# Swapping side chains in a minibinder against a MoaD/ThiS family protein

The target is a bacterial member of the MoaD/ThiS family, a group of small sulfur carriers with a ubiquitin-like fold.

Target sequence: MVKIRVAGIFSGLPMNELLEERYQAGDTPAALLGRLDKRKAVQRRFFSKVVKSGNGIFLLNGNRLELNDLKQKQLADGDEISVLSAIAGG

Starting minibinder, 93 residues: DELREELEEIARELRKILLKNRDKLSKKEKKKLIKKYKKRFFKIARKKYGGDGSGASIKIHFEVVNNGDSLELYVHVFYKSGGKIKMAIFRAD

The site combines nonpolar target strand residues, including A7, I57, L59 and L84, with loops bearing G8, I9, P14, M15 and G62 to R64. The binder meets it with three strands.

All structures and outcomes here come from computation, and none from experiment. Each mutant is built on the best design so far, the current lead, and compared with it.

## E to K at position 72, M to V at position 87

On the binder's second strand, E72 forms a salt bridge with target R64. On its third, M87 rests against target G8 and I9.

The modelled interface after these swaps is plausibly less stable. No reliable pose emerges. Lysine would bring a repelling charge toward R64, though the valine may also contribute.

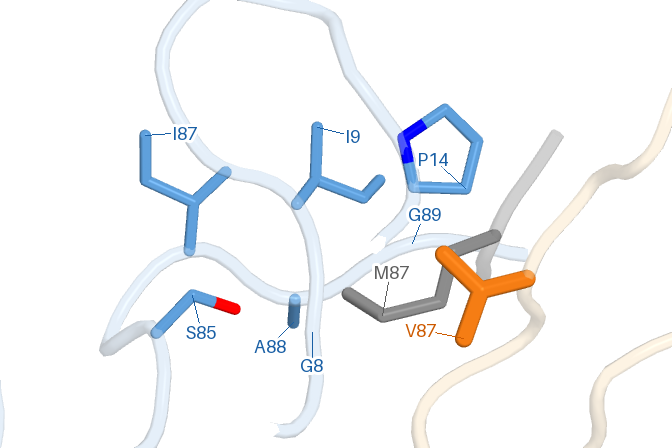
M to V at position 87, with the old side chain gray, the new one orange, and target residues including G8, I9 and P14 blue. Dashes in these pictures mark polar contacts in a single prediction; the discussion ignores those that don't recur across predictions.

## V to F at position 65, M to S at position 87

Binder V65, on the first strand, contacts target L59 and R64, while M87 meets target G8 and I9.

This mutant is predicted to perform far worse than the current lead. Its placement is uncertain, but phenylalanine may be too bulky for valine's space, and serine offers little to nonpolar I9.

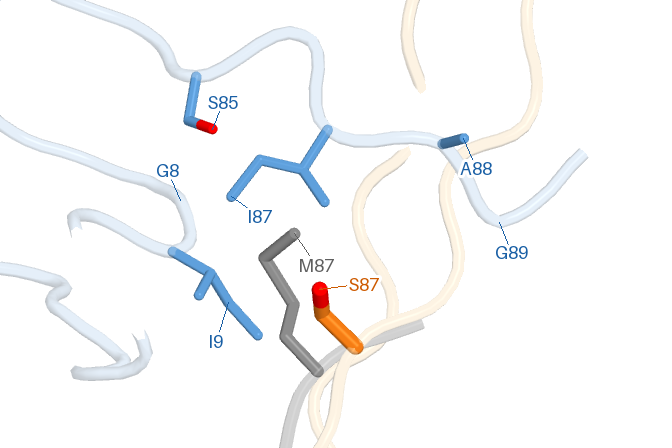
M to S at position 87, near target G8 and I9.

## H to R at position 76, F to R at position 78

On the second strand, H76 touches target A7 and L84 and hydrogen-bonds to the S85 backbone. Binder F78 covers target G8 and P14 to N16.

Should the binder carry both arginines, its predicted affinity falls. There is no dependable pose to inspect, but burying two charges against this uncharged patch is probably costly.

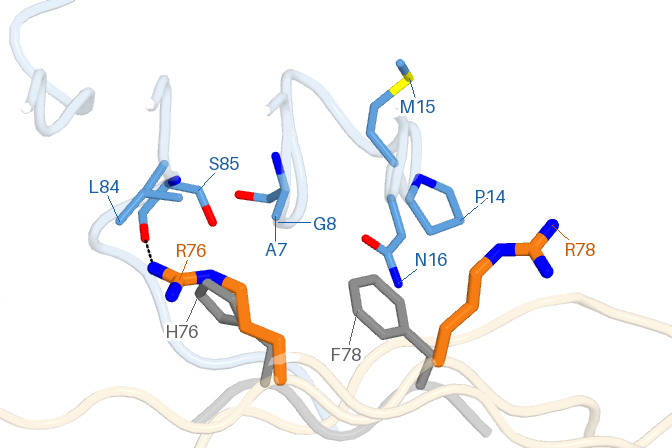
H to R at position 76 and F to R at position 78, near target A7, P14 and L84.

## E to A at position 9, D to P at position 69

Neither binder E9, in the first helix, nor D69, in a loop, has a lasting target contact.

In predicted binding, mutant versus current lead is a tie. Both positions stay off the interface, although binder N66 gains a hydrogen bond to target N63. The swaps are not kept.

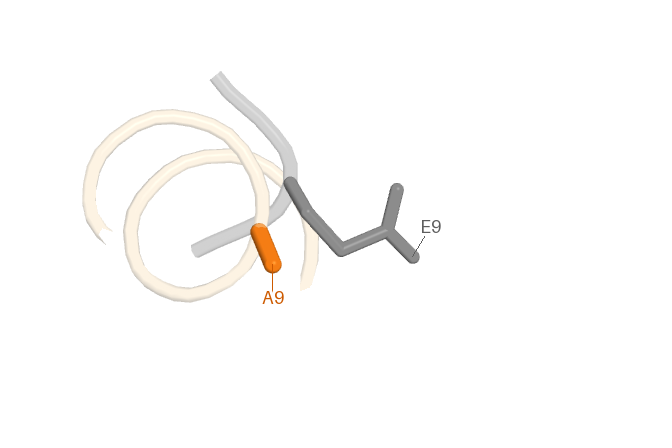
E to A at position 9, with no target residue close enough to draw.

## N to Q at position 66, E to F at position 72

Binder N66 pairs its backbone with target G62 and R64, makes another hydrogen bond to the G62 backbone, and touches N63. Binder E72 bridges to target R64.

In the model, this looks like a far worse binder than the current lead. No clear pose forms. Glutamine may overreach asparagine's hydrogen bond, and phenylalanine cannot make a salt bridge.

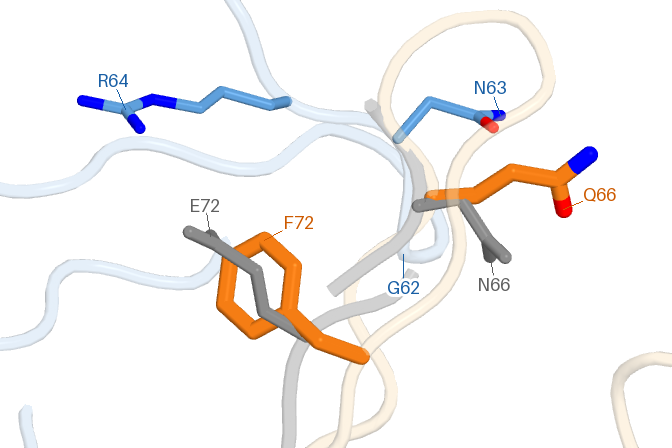
N to Q at position 66 and E to F at position 72, near target G62, N63 and R64.

## H to D at position 76, I to A at position 85

Binder H76 meets target A7, L84 and S85, and I85, on the third strand, touches target P14.

The computed interface is plausibly less stable after these swaps. The pose is unresolved, but aspartate likely suits the nonpolar patch poorly, and alanine may fall short of P14.

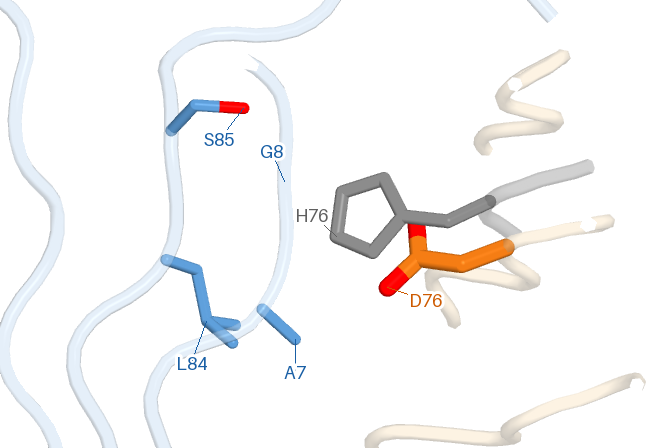
H to D at position 76, near target A7, L84 and S85.

## E to L at position 63, Y to K at position 79

On the first strand, E63 lies against target L59 and L84 and hydrogen-bonds to S82. Binder Y79 has no regular partner on the target.

The mutant is expected to perform worse than the current lead. Without a trustworthy pose, the cause is open: position 63 may prefer a polar tip, or losing Y79 may unsettle the binder's fold.

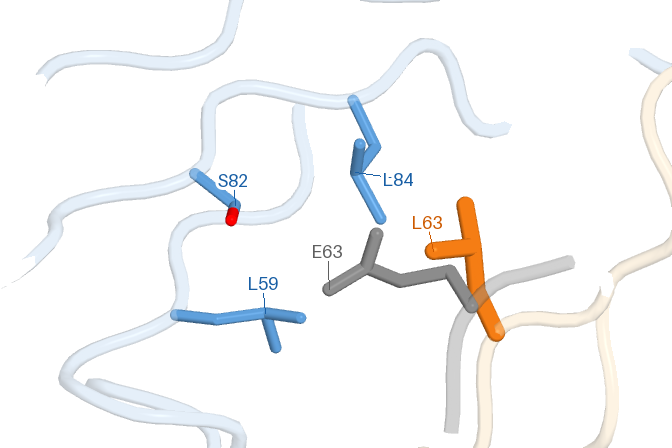
E to L at position 63, near target L59, S82 and L84.

## E to D at position 63, N to H at position 67

Binder E63 reaches target L59, S82 and L84. Farther along that strand, N67 leans on target R64.

Should the binder carry these swaps, its predicted affinity holds steady. The shorter D63 retains only target L84, while H67 keeps target R64 and hydrogen-bonds to target E66. Losses and gains may cancel, and the lead stands.

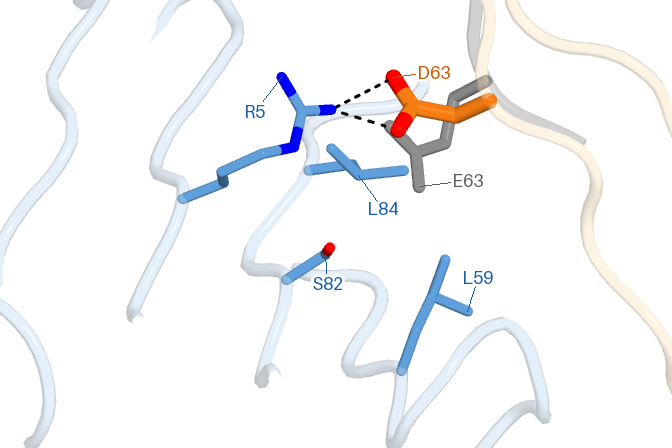
E to D at position 63, near target L59, S82 and L84.

## E to R at position 63, Y to I at position 79

This reverses the charge facing target L59, S82 and L84, and replaces the noncontacting binder Y79.

Against the current lead, computed binding comes out even. Binder R63 keeps target L84 and hydrogen-bonds to N16, perhaps offsetting its closeness to the positive target R5. A negative charge seems unnecessary here. Neither swap is kept.

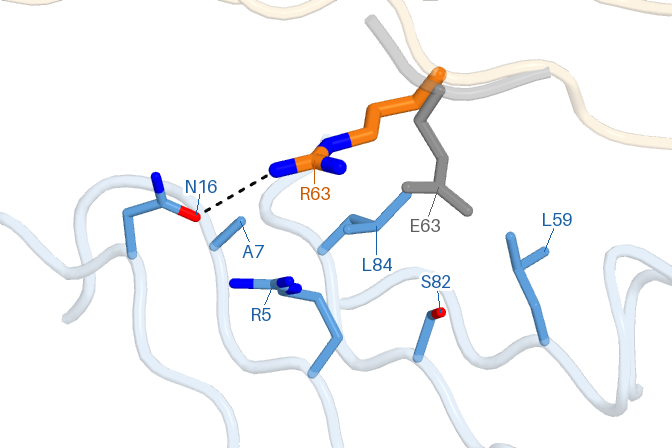
E to R at position 63, near target R5, N16 and L84.

## N to D at position 67, F to Y at position 78

Binder N67 touches target R64, and F78 spreads over target G8 and P14 to N16.

This mutant looks like a better binder in the prediction and becomes the current lead. Y78 still covers target P14 to N16 and adds hydrogen bonds to the G8 and M15 backbones. Binder D67 touches target R64 but sits near the like-charged target E66, and binder H76 loses target L84. The tyrosine hydroxyl is the likelier benefit, though neither swap is tested alone.

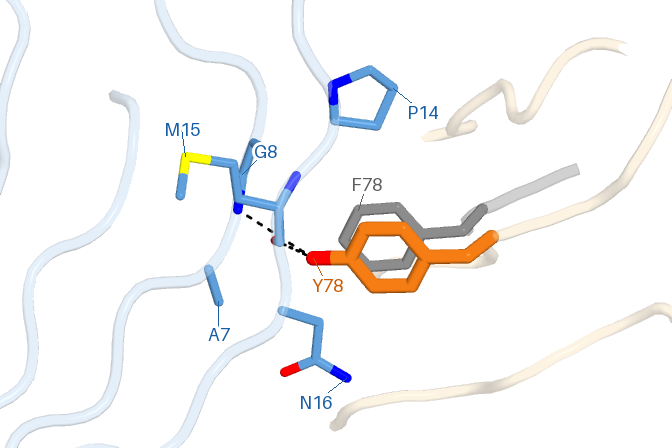
F to Y at position 78, near target G8, P14, M15 and N16.

## N to Y at position 66, R to S at position 91

Binder N66 hydrogen-bonds to the target's G62 to R64 loop, while binder R91 makes no sustained contact.

After these swaps, the modelled interface is plausibly much less stable. No convincing pose appears. A large ring may disrupt the close backbone pairing, although a role for R91 is not excluded.

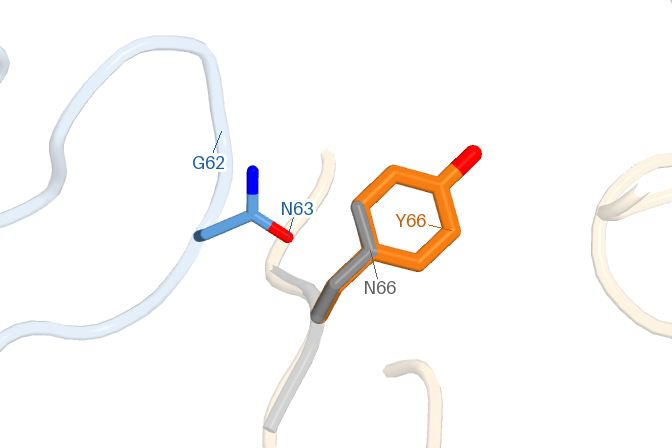
N to Y at position 66, near target G62 and N63.

## R to V at position 4, E to Q at position 63

Binder R4, in the first helix, has no consistent contact in this lead. E63 meets target L59, S82 and L84.

The mutant is predicted to perform on par with the current lead, which stays. Q63 keeps both target leucines but drops the hydrogen bond to S82, suggesting that this bond matters little.

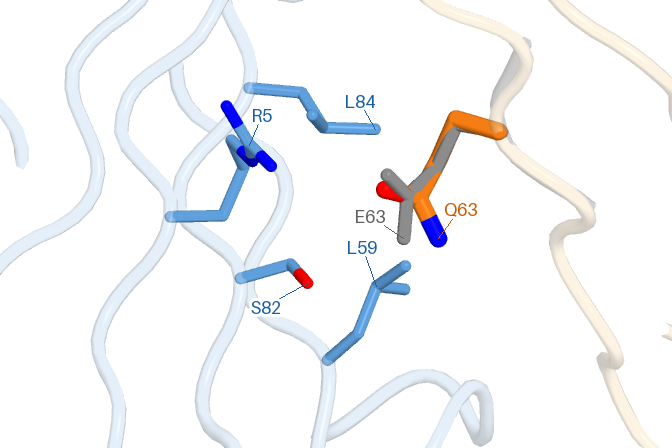
E to Q at position 63, near target L59, S82 and L84.

## E to Q at position 63, H to F at position 76

Binder E63 contacts target L59, S82 and L84, and H76 now touches only target A7.

Should the binder carry this pair, its predicted affinity rises sharply, and both swaps go forward. F76 covers target A7 and G8, and Q63 holds both leucines. Binder Y74 and I89 move onto target A86, leaving target I57 and I87 respectively. Since Q63 appeared in the preceding tie, phenylalanine probably drives the gain, its nonpolar ring being easier to bury than histidine.

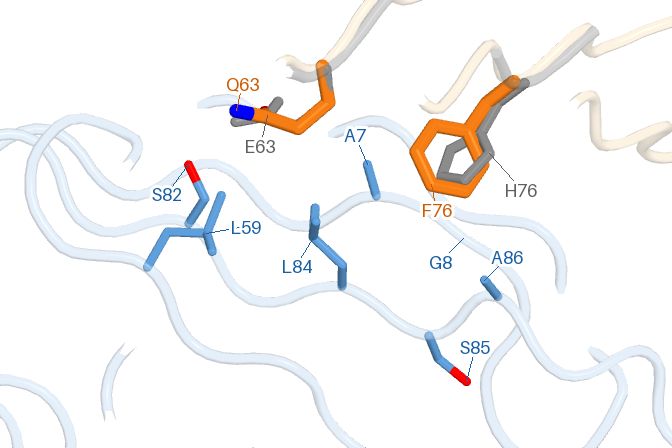
E to Q at position 63 and H to F at position 76, near target A7, G8, L59 and L84.

## Q to L at position 63, I to F at position 89

Binder Q63 lies on target L59 and L84, and I89, on the third strand, touches target A86.

In predicted binding, the advantage goes to the current lead by a wide margin. L63 loses target L59, while F89 adds target A88. Branched leucine may fit less well than glutamine, or the new ring may shift the sheet. The contacts hardly explain so large a drop.

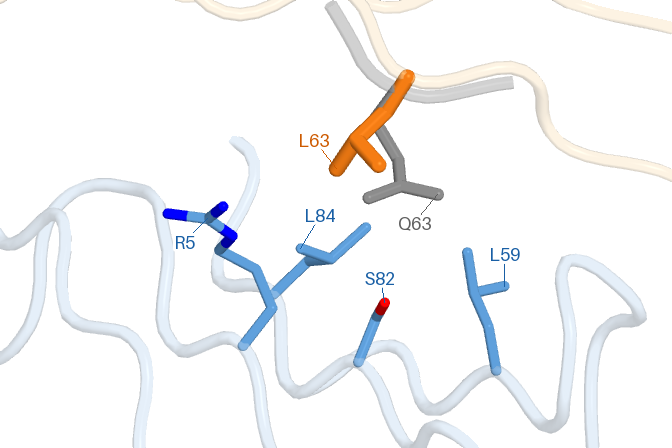
Q to L at position 63, near target L59 and L84.

## D to G at position 52, M to A at position 87

Binder D52 sits in a loop without a stable target contact. M87 now touches target G8, I9 and P14.

As modelled, this looks like a better binder, and it becomes the current lead. A87 retains target I9 and P14, binder I89 gains I9, and Y74 regains target I57. A smaller side chain may let the sheet settle closer, though the glycine could also help.

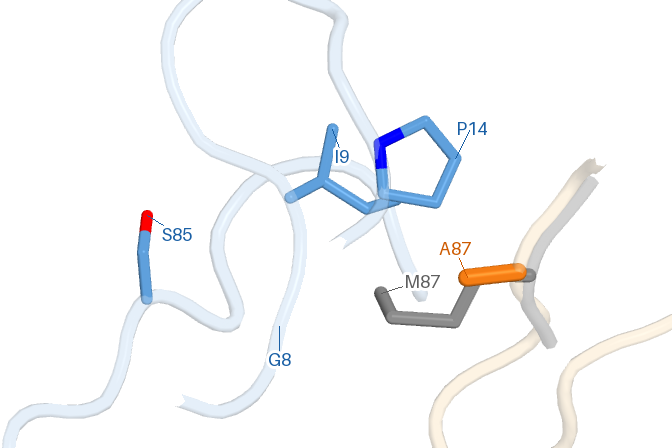
M to A at position 87, near target G8, I9 and P14.

## Y to W at position 74, F to W at position 76

Binder Y74 rests on target I57 and A86, and F76 on target A7, G8 and L84.

With two tryptophans, the computed interface is plausibly less stable. Both keep those partners, W74 adds target L84, and binder D67 forms a salt bridge with target R64, but I89 loses target I9. The larger rings may hold part of the sheet away, though the contacts give no clear answer.

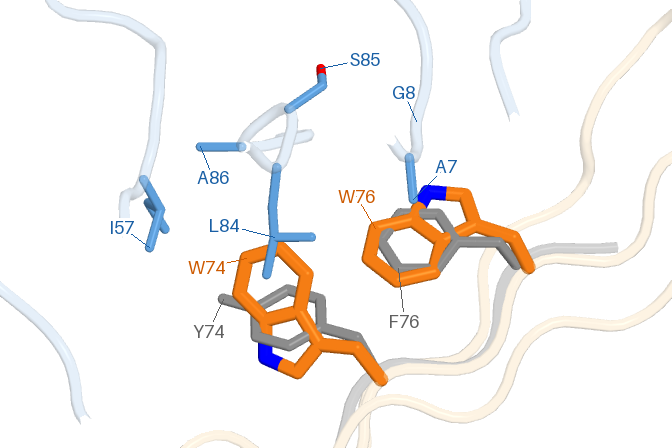
Y to W at position 74 and F to W at position 76, near target A7, I57, L84 and A86.

## Y to I at position 78, I to F at position 85

Binder Y78 covers target P14 to N16 and hydrogen-bonds to the G8 and M15 backbones. Binder I85 only grazes target P14.

This mutant is predicted to perform far worse than the current lead. I78 keeps the packing but loses both hydrogen bonds, a likely cause, and F85 still just brushes P14. Binder Y74 also loses target I57, and A87 loses target P14.

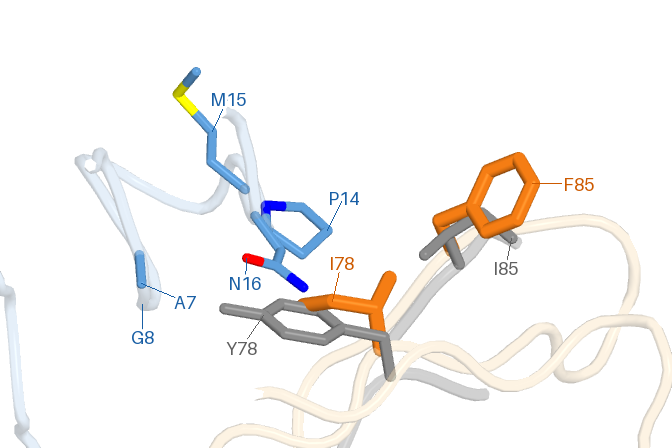
Y to I at position 78 and I to F at position 85, near target G8, P14 and M15.

## A to I at position 56, K to N at position 59

Binder A56, in a loop, and K59, on the first strand, have no persistent target contacts.

With these swaps, expected affinity holds steady, and the lead is unchanged. N59 skims target N16, apparently too lightly to matter.

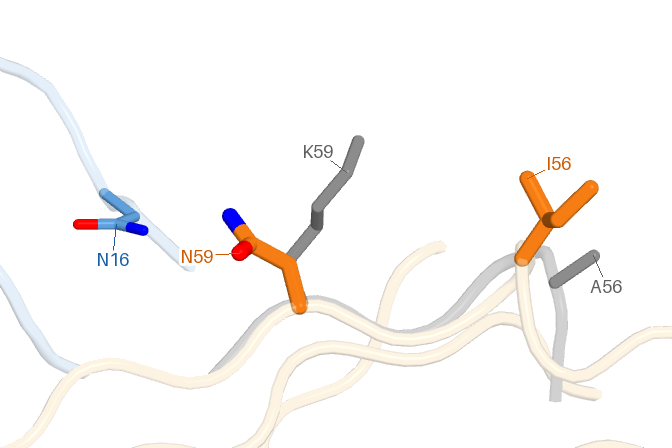
A to I at position 56 and K to N at position 59, with target N16.

## R to L at position 46, G to D at position 53

Neither binder R46, in the second helix, nor G53, in a loop, steadily engages the target.

Predicted binding is a tie, so the current lead stays. The new residues also remain off the interface, which probably explains the result.

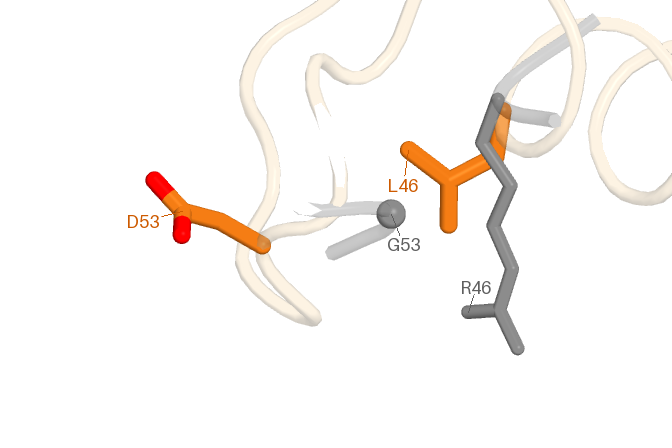
R to L at position 46 and G to D at position 53, with no target residue close enough to draw.

## The final design

The best design carries D to G at position 52, E to Q at position 63, N to D at position 67, H to F at position 76, F to Y at position 78 and M to A at position 87. It is predicted to bind far better than the start, with a confidently modelled interface.

Final sequence: DELREELEEIARELRKILLKNRDKLSKKEKKKLIKKYKKRFFKIARKKYGGGGSGASIKIHFQVVNDGDSLELYVFVYYKSGGKIKAAIFRAD

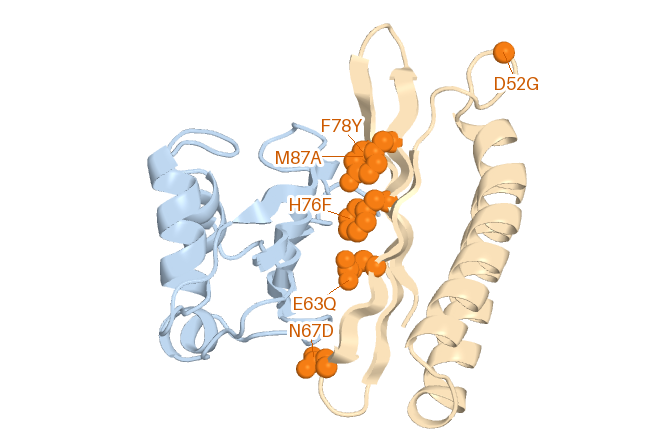
The whole final complex, with the target pale blue, the binder pale orange, and side chains that differ from the start as orange spheres.

## What this target wants from a binder

The predictions favor a row of aromatic residues on the binder's second strand: Y74 over target I57 and A86, F76 over target A7, G8 and L84, and Y78 hydrogen-bonding to the target backbone at G8 and M15. On the third strand, they favor small, nonpolar A87 against target I9 and P14, with I89 beside it.

On the first strand, the favored design keeps compact V65 on target L59, N66 paired with the target's G62 to R64 loop, and D67 against R64. Position 63 accepts polar side chains, neutral or of either charge. Keeping binder E72 seems prudent, although its salt bridge is not among the final contacts.

The predictions disfavor mutants with charges at 76 or 78, isoleucine at 78, leucine at 63, replacements for N66, phenylalanine at 65 or 89, or tryptophans at 74 and 76. Because the swaps come in pairs, each individual warning is an inference. Mutants that change only positions off the interface leave predicted binding about the same.